# Mutating an antibody Fv against a Micromonospora DUF2188 domain-containing protein

Target, a DUF2188 domain-containing protein from Micromonospora: MVKGDIDTYHEDGQWKTRPEGNQQASSTHDAKDEAQARGREMAVDRGVEHVIKKQDGTIGEKNTYPRSRDPRDIKG

Starting Fv, numbered sequentially along each chain: VH: EVQLQQSGAELVRPGALVKLSCKASGFTFTNYSIHWVKQRPEQGLEWIGRIFPSDGYTIYDPKFQGKASITADTSSNTAYLQLSSLTSEDTAVYYCARDNLRGGTLSLLYWGQGTSVTVSS VL: DIQMTQSPASLSVSVGETVTITCRASENVENYLAWYQQKQGKSPQLLVYAASNLADGVPSRFSGSGSGTQYSLKINSLQSEDFGNYYCQHTYEGPPYTFGGGTKLEIK

In silico complex, binder last:
Amino acid sequence: MVKGDIDTYHEDGQWKTRPEGNQQASSTHDAKDEAQARGREMAVDRGVEHVIKKQDGTIGEKNTYPRSRDPRDIKG
Amino acid sequence: EVQLQQSGAELVRPGALVKLSCKASGFTFTNYSIHWVKQRPEQGLEWIGRIFPSDGYTIYDPKFQGKASITADTSSNTAYLQLSSLTSEDTAVYYCARDNLRGGTLSLLYWGQGTSVTVSS
Amino acid sequence: DIQMTQSPASLSVSVGETVTITCRASENVENYLAWYQQKQGKSPQLLVYAASNLADGVPSRFSGSGSGTQYSLKINSLQSEDFGNYYCQHTYEGPPYTFGGGTKLEIK
Repeated sequence: MVKGDIDTYHEDGQWKTRPEGNQQASSTHDAKDEAQARGREMAVDRGVEHVIKKQDGTIGEKNTYPRSRDPRDIKG
Repeated sequence: EVQLQQSGAELVRPGALVKLSCKASGFTFTNYSIHWVKQRPEQGLEWIGRIFPSDGYTIYDPKFQGKASITADTSSNTAYLQLSSLTSEDTAVYYCARDNLRGGTLSLLYWGQGTSVTVSS
Repeated sequence: DIQMTQSPASLSVSVGETVTITCRASENVENYLAWYQQKQGKSPQLLVYAASNLADGVPSRFSGSGSGTQYSLKINSLQSEDFGNYYCQHTYEGPPYTFGGGTKLEIK
């Protein structure tokens, strides 16, 4: 497991986003889609994977960044 | 009630430096990103950059690299935009805005009232 | 960077007419698109998020649509309070989160 990857997960009735290796969540949200959008933003910014867990703690989705169309690779 | 209160208007000389503030209230400051947007007179909106206050991570439009510096102070729930080496091109209203993640996409839901910066020779 | 081309740049219409403003992205933005209204002397206000969802408090005469590279904001039965500037913005995959050039809506 790579330190710095971003996890989106459910804990204590809230959806949370956290870099791997951190003890505390970076952000908390009532809705999954909000936490997932935050996690995507963090993963894109850092060029790391975004792991999205189901409520039972199993991995539901894993996205690799940067994608081939990363805007930061394209000079304007 | 969500509020973003921006600092007052600035009249400055070319070559100077200015630091604008955006004080947040009514939401958990570290759960959201704060964006800065420039609007020149009679012009459209330009996205400058954003900060995630929880860890201080910042990203800028390359056009503003070296011009703008965005910081946040979580103890005062305040974000800052610093503009350096001011020219007439920097004369604009500067907005701070808080993100919105509903629908699984980012948008800018809450906006400050704007701070007018006038660079006069 | 993804370029956002907004049209028309301006238009003058009467109260009660229907208006459509378009926004074309240089790349597929996958519905990561928002619309804002800015009235004279005021901050922008969010109208539409995720291409088609109305923000809270926005009248139902506003609607957003589109997908891929082509998006539209429609205003049915235009009211006098709808004059001002309109902007689209993409927030797809990462910054810069660029805005369209704007549409100035003037009421005859």

All structures and binding changes were computed predictions, not laboratory measurements.

## Step 1: heavy-chain Y57P

Heavy-chain Y57, in CDR-H2, lay against target D45 and R46 and hydrogen-bonded to the D45 backbone. Introducing Y57P increased predicted affinity, and the variant became the reference. Proline kept only the D45 contact, and heavy-chain I59 lost its own. Fewer contacts did not explain a gain, though a compact side chain may have suited this helix end better than an aromatic ring.

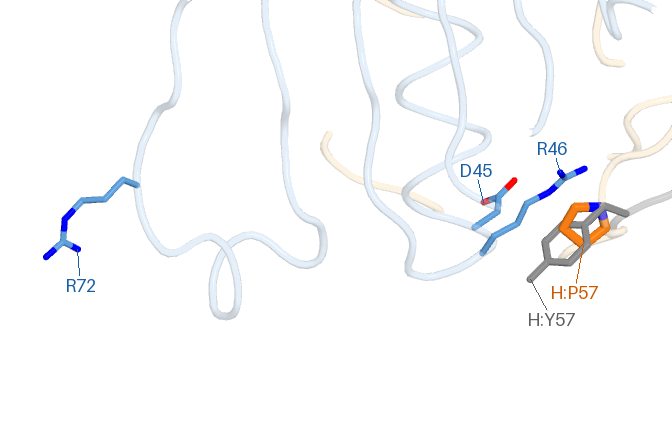
Heavy-chain Y57P near target D45 and R46, with the old side chain gray, the new one orange and target residues blue. Here and below, any dashes link polar atoms that lie close in one sampled model; a bond that most other predictions lack is treated as absent in the text.

## Step 2: heavy-chain D99E

Heavy-chain D99, in CDR-H3, formed a salt bridge with target R38 but sat near the like-charged E41. With D99E, modelled affinity was conserved, and the reference stayed. Glutamate lost the bridge and remained near E41. New contacts, including those of heavy-chain Y32 with target H29 and E34, perhaps compensated.

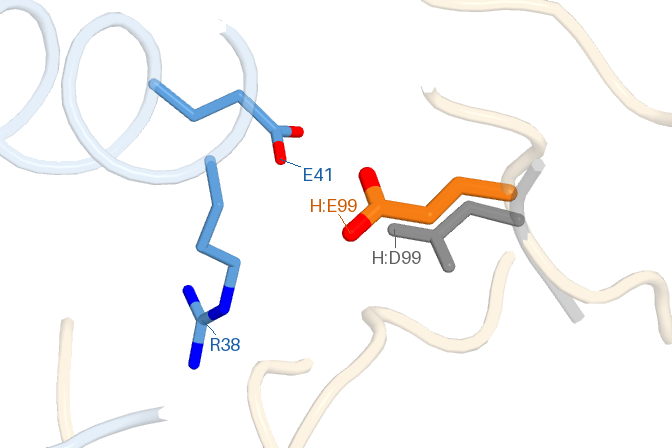
Heavy-chain D99E beside target R38 and E41.

## Step 3: heavy-chain P57D

Heavy-chain P57 rested against target D45. The P57D variant showed a loss in predicted affinity and was dropped. Aspartate put a negative charge beside D45, making repulsion a likely cause. Heavy-chain F52 and light-chain Y97 also lost their contacts with target E41.

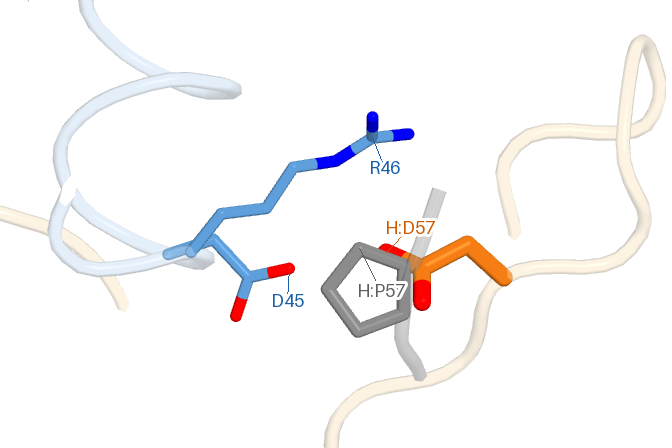
Heavy-chain P57D next to target D45 and R46.

## Step 4: heavy-chain L106M

Heavy-chain L106, in CDR-H3, only grazed target E41. The outcome of L106M was no real change in computed binding, so leucine stayed. Methionine made equally little contact, suggesting a peripheral position.

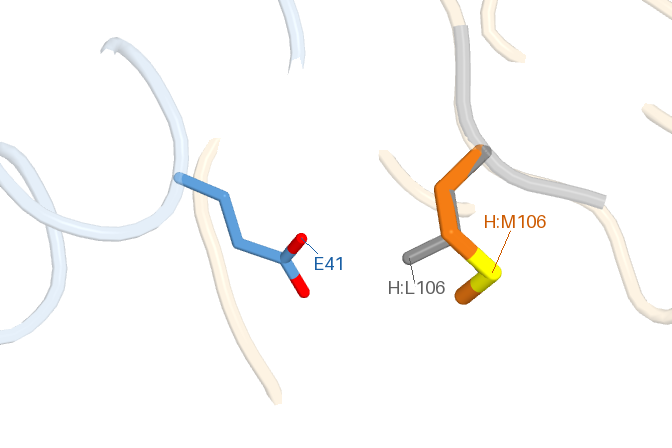
Heavy-chain L106M near target E41.

## Step 5: heavy-chain G56A/G103A

Heavy-chain G56, in CDR-H2, brushed target R46, while the backbone of G103, in CDR-H3, hydrogen-bonded to target D33. Introducing G56A/G103A decreased predicted affinity, and both were discarded. A103 kept the hydrogen bond, but A56 made no steady contact and heavy-chain P57 lost touch with target D45. Either loop may have needed glycine's backbone freedom, but the two effects were not separated.

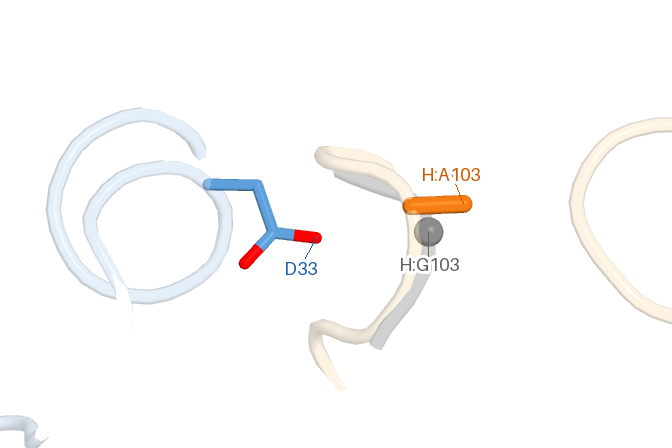
Heavy-chain G103A beside target D33.

## Step 6: heavy-chain G104A

Heavy-chain G104, in CDR-H3, lightly touched target D33 and A37. G104A left modelled affinity about where it was and was not kept. Alanine settled against D33, so there was apparently room for a methyl group but little to gain from it.

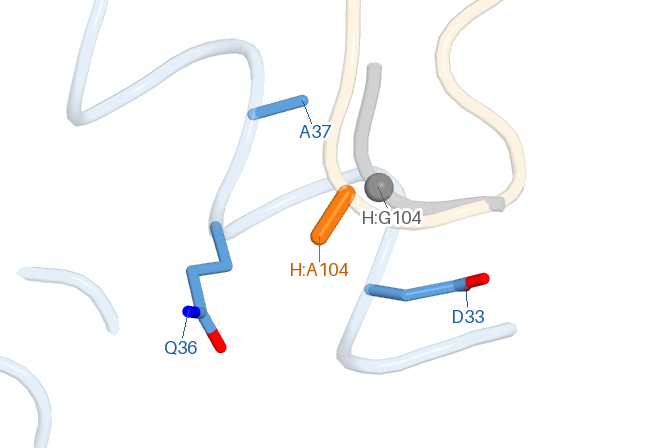
Heavy-chain G104A near target D33, Q36 and A37.

## Step 7: heavy-chain P57I/light-chain E93L

Heavy-chain P57 contacted target D45. Light-chain E93, in CDR-L3, lay along target R67 and hydrogen-bonded to its backbone. The double variant showed a gain in predicted affinity and became the reference.

I57 reached both D45 and R46, while L93 lay against target R40 and Y65. Heavy-chain S54 gained a hydrogen bond to the target S26 backbone, and heavy-chain F52 traded target E41 for M42. Aliphatic side chains can cover the nonpolar stems of charged residues, which may have helped, but neither mutation was tested alone.

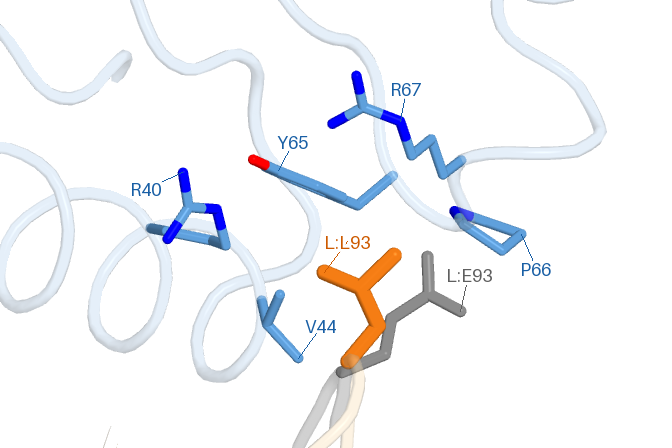
Light-chain E93L among target R40, V44, Y65, P66 and R67.

## Step 8: heavy-chain D99E

In the current reference, heavy-chain D99 still formed its salt bridge with target R38. The outcome of D99E here was a gain in computed binding, and this variant became the reference.

Unlike in step 2, glutamate kept the bridge. Heavy-chain Y32 gained a hydrogen bond to target E34 and F52 reached target S26, although heavy-chain N31 lost contacts with target H29 and R38. The longer acid's value seemed to depend on the surrounding mutations.

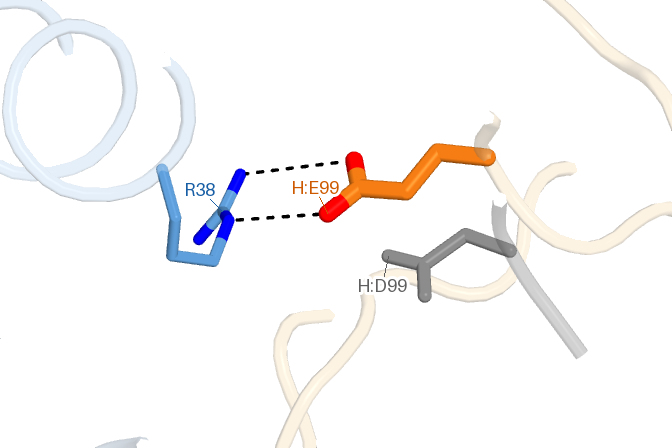
Heavy-chain D99E with target R38.

## Step 9: heavy-chain L101Q

Heavy-chain L101, in CDR-H3, nestled against E34, A37 and R38 on the target helix. Introducing L101Q sharply decreased predicted affinity, and it was rejected. The complex could no longer be placed with confidence, so new contacts could not be read. Leucine probably served as a hydrophobic anchor that a polar amide could not replace.

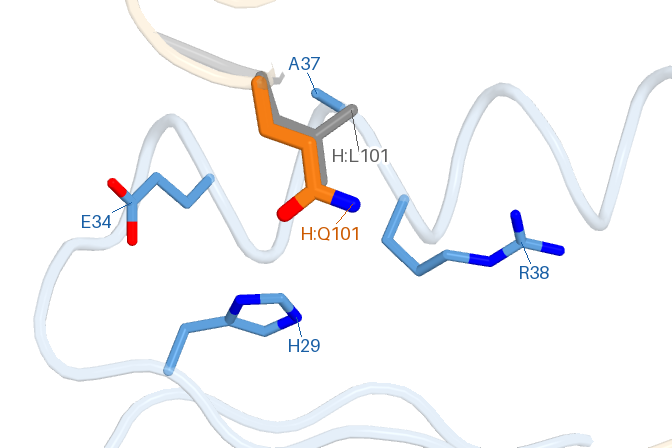
Heavy-chain L101Q with target H29, E34, A37 and R38.

## Step 10: heavy-chain S54T/L101Y

Heavy-chain S54, in CDR-H2, touched target S26 and hydrogen-bonded to its backbone, while L101 covered target E34, A37 and R38. With S54T/L101Y, modelled affinity was severely compromised, and the reference stayed.

T54 lost the hydrogen bond and scarcely reached S26. Y101 kept leucine's partners and added target H29, but heavy-chain Y32 lost H29 and F52 lost S26. Tyrosine's bulk or threonine's branching could have disturbed the fit, and the pair did not show which.

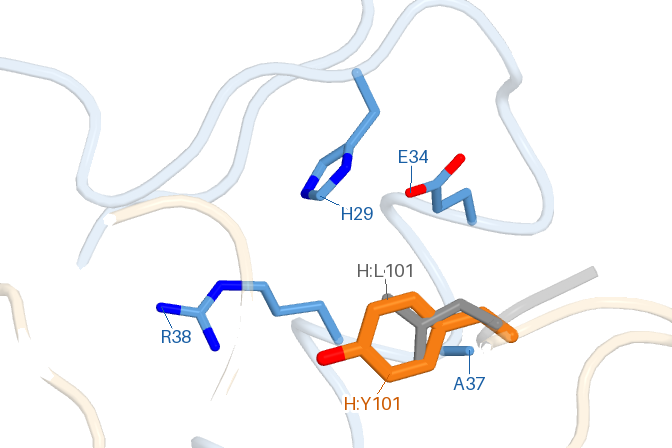
Heavy-chain L101Y against target H29, E34, A37 and R38.

## Step 11: heavy-chain S54E

Heavy-chain S54 hydrogen-bonded to the backbone of target S26, in a strand. The S54E variant showed essentially no change in predicted affinity and was set aside. Glutamate still touched and hydrogen-bonded to S26, so one polar contact seemingly stood in for another.

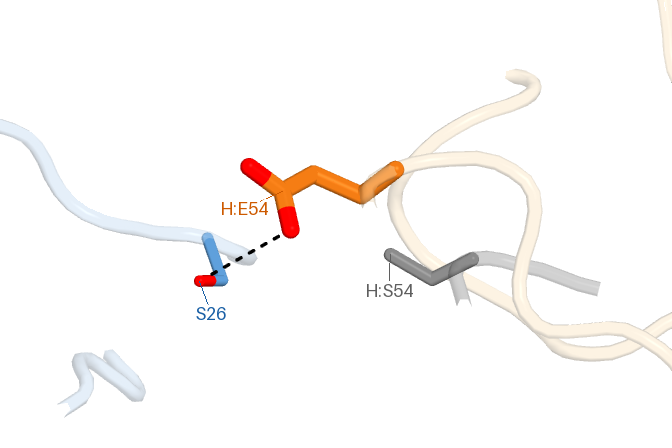
Heavy-chain S54E beside target S26.

## Step 12: light-chain L93M

In this reference, light-chain L93 rested on target P66, with its backbone hydrogen-bonded to target R69. L93M brought no real change in computed binding, and leucine was retained. Methionine preserved both contacts and added target Y65. This loop appeared to accept either nonpolar side chain.

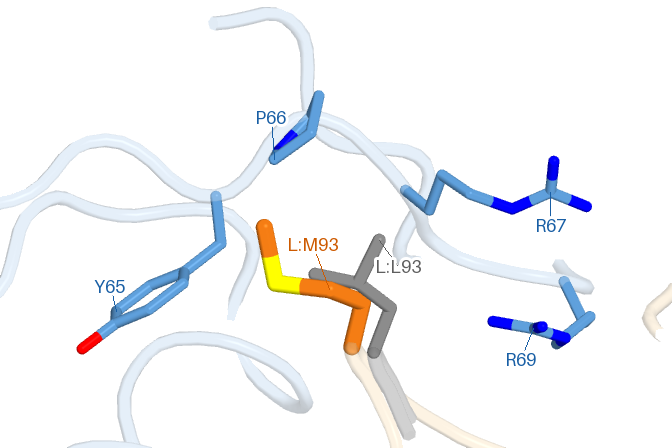
Light-chain L93M near target Y65, P66, R67 and R69.

## Step 13: heavy-chain I57F

Heavy-chain I57 leaned on target R46. Introducing I57F greatly decreased predicted affinity, and it was discarded. Phenylalanine touched both D45 and R46, so contacts alone did not explain the loss. Together with step 1, it suggested that an aromatic ring fitted poorly here.

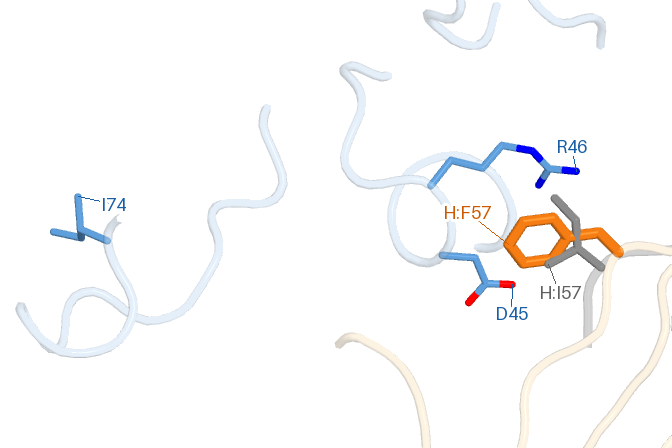
Heavy-chain I57F near target D45, R46 and I74.

## Step 14: heavy-chain F52L/light-chain G94W

Heavy-chain F52, in CDR-H2, lay against target S26, R38 and M42. Light-chain G94, in CDR-L3, skimmed target V44 and R69. The pair compromised modelled affinity and was dropped.

L52 exchanged S26 for target E41, while W94 pressed against target V44 and R67 and hydrogen-bonded to the P66 backbone. The pose shifted, with heavy-chain S54 losing its hydrogen bond to target S26 and heavy-chain I59 leaving target D45. That shift may have outweighed the new contacts, though neither mutation could be singled out.

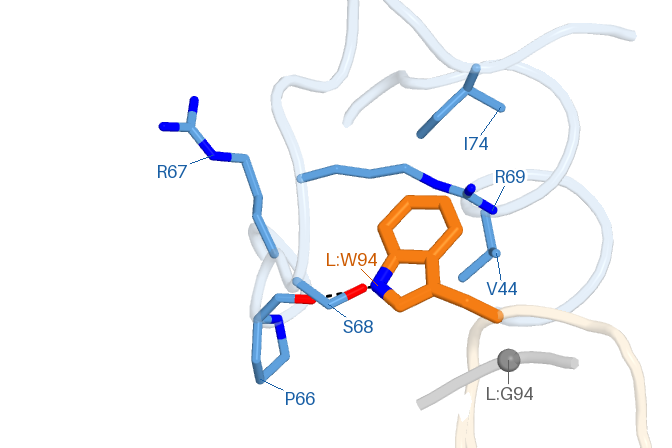
Light-chain G94W among target V44, P66, R67 and R69.

## Step 15: heavy-chain R102K

Heavy-chain R102, in CDR-H3, made only glancing contact with target D33 and E34. The R102K variant showed no real change in predicted affinity, and the reference stayed. Lysine kept the charge and the same faint contacts, which probably made the two interchangeable.

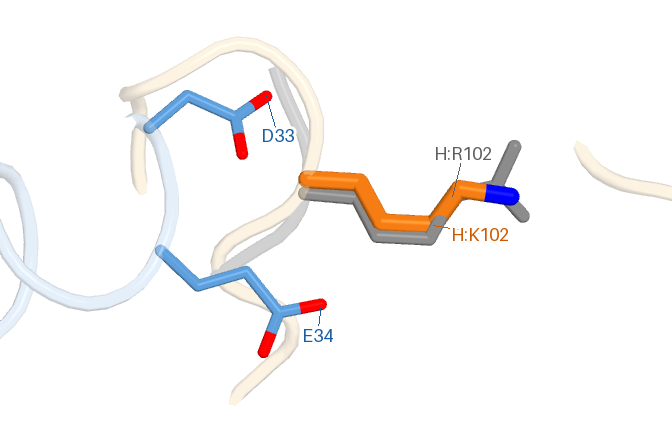
Heavy-chain R102K near target D33 and E34.

## The final design and what the target favored

The best design, from step 8, carried heavy-chain Y57I/D99E and light-chain E93L. Its interface was confidently modelled, and its predicted binding was far better than the starting design's.

Final sequence: VH: EVQLQQSGAELVRPGALVKLSCKASGFTFTNYSIHWVKQRPEQGLEWIGRIFPSDGITIYDPKFQGKASITADTSSNTAYLQLSSLTSEDTAVYYCARENLRGGTLSLLYWGQGTSVTVSS VL: DIQMTQSPASLSVSVGETVTITCRASENVENYLAWYQQKQGKSPQLLVYAASNLADGVPSRFSGSGSGTQYSLKINSLQSEDFGNYYCQHTYLGPPYTFGGGTKLEIK

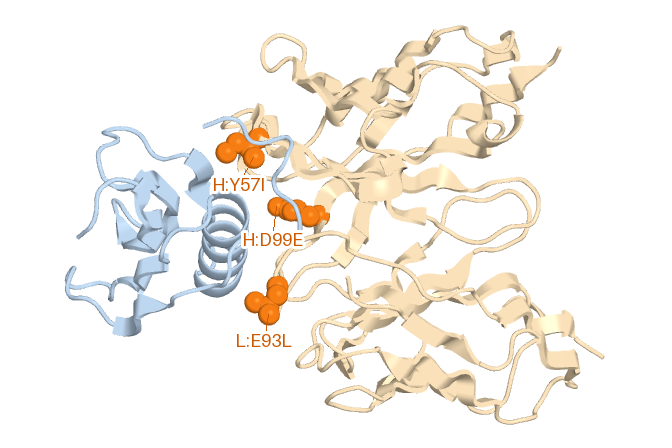
The final complex, with the target pale blue, the binder pale orange and side chains that differ from the start as orange spheres.

The predictions favored a binder that met the target's D33–R46 helix with complementary charges and moderately sized nonpolar side chains. Heavy-chain E99 paired with target R38, heavy-chain R50 with target E41 and D45, and heavy-chain D55 with target R46. Between these, heavy-chain L101 covered target E34, A37 and R38, and heavy-chain F52 covered target R38 and M42.

At heavy-chain 57, the predictions favored a compact, uncharged residue, proline or isoleucine. At the edges, they accepted serine or glutamate at heavy-chain 54, hydrogen-bonding to target S26, and leucine or methionine at light-chain 93, against target P66. Conservative changes at heavy-chain 102, 104 and 106 offered little.

They argued against an acid or an aromatic ring at heavy-chain 57 and against glutamine at heavy-chain 101. Heavy-chain G56A/G103A, heavy-chain S54T/L101Y and heavy-chain F52L/light-chain G94W were disfavored as pairs. Throughout, extra contacts from a larger side chain were no guarantee of better predicted binding.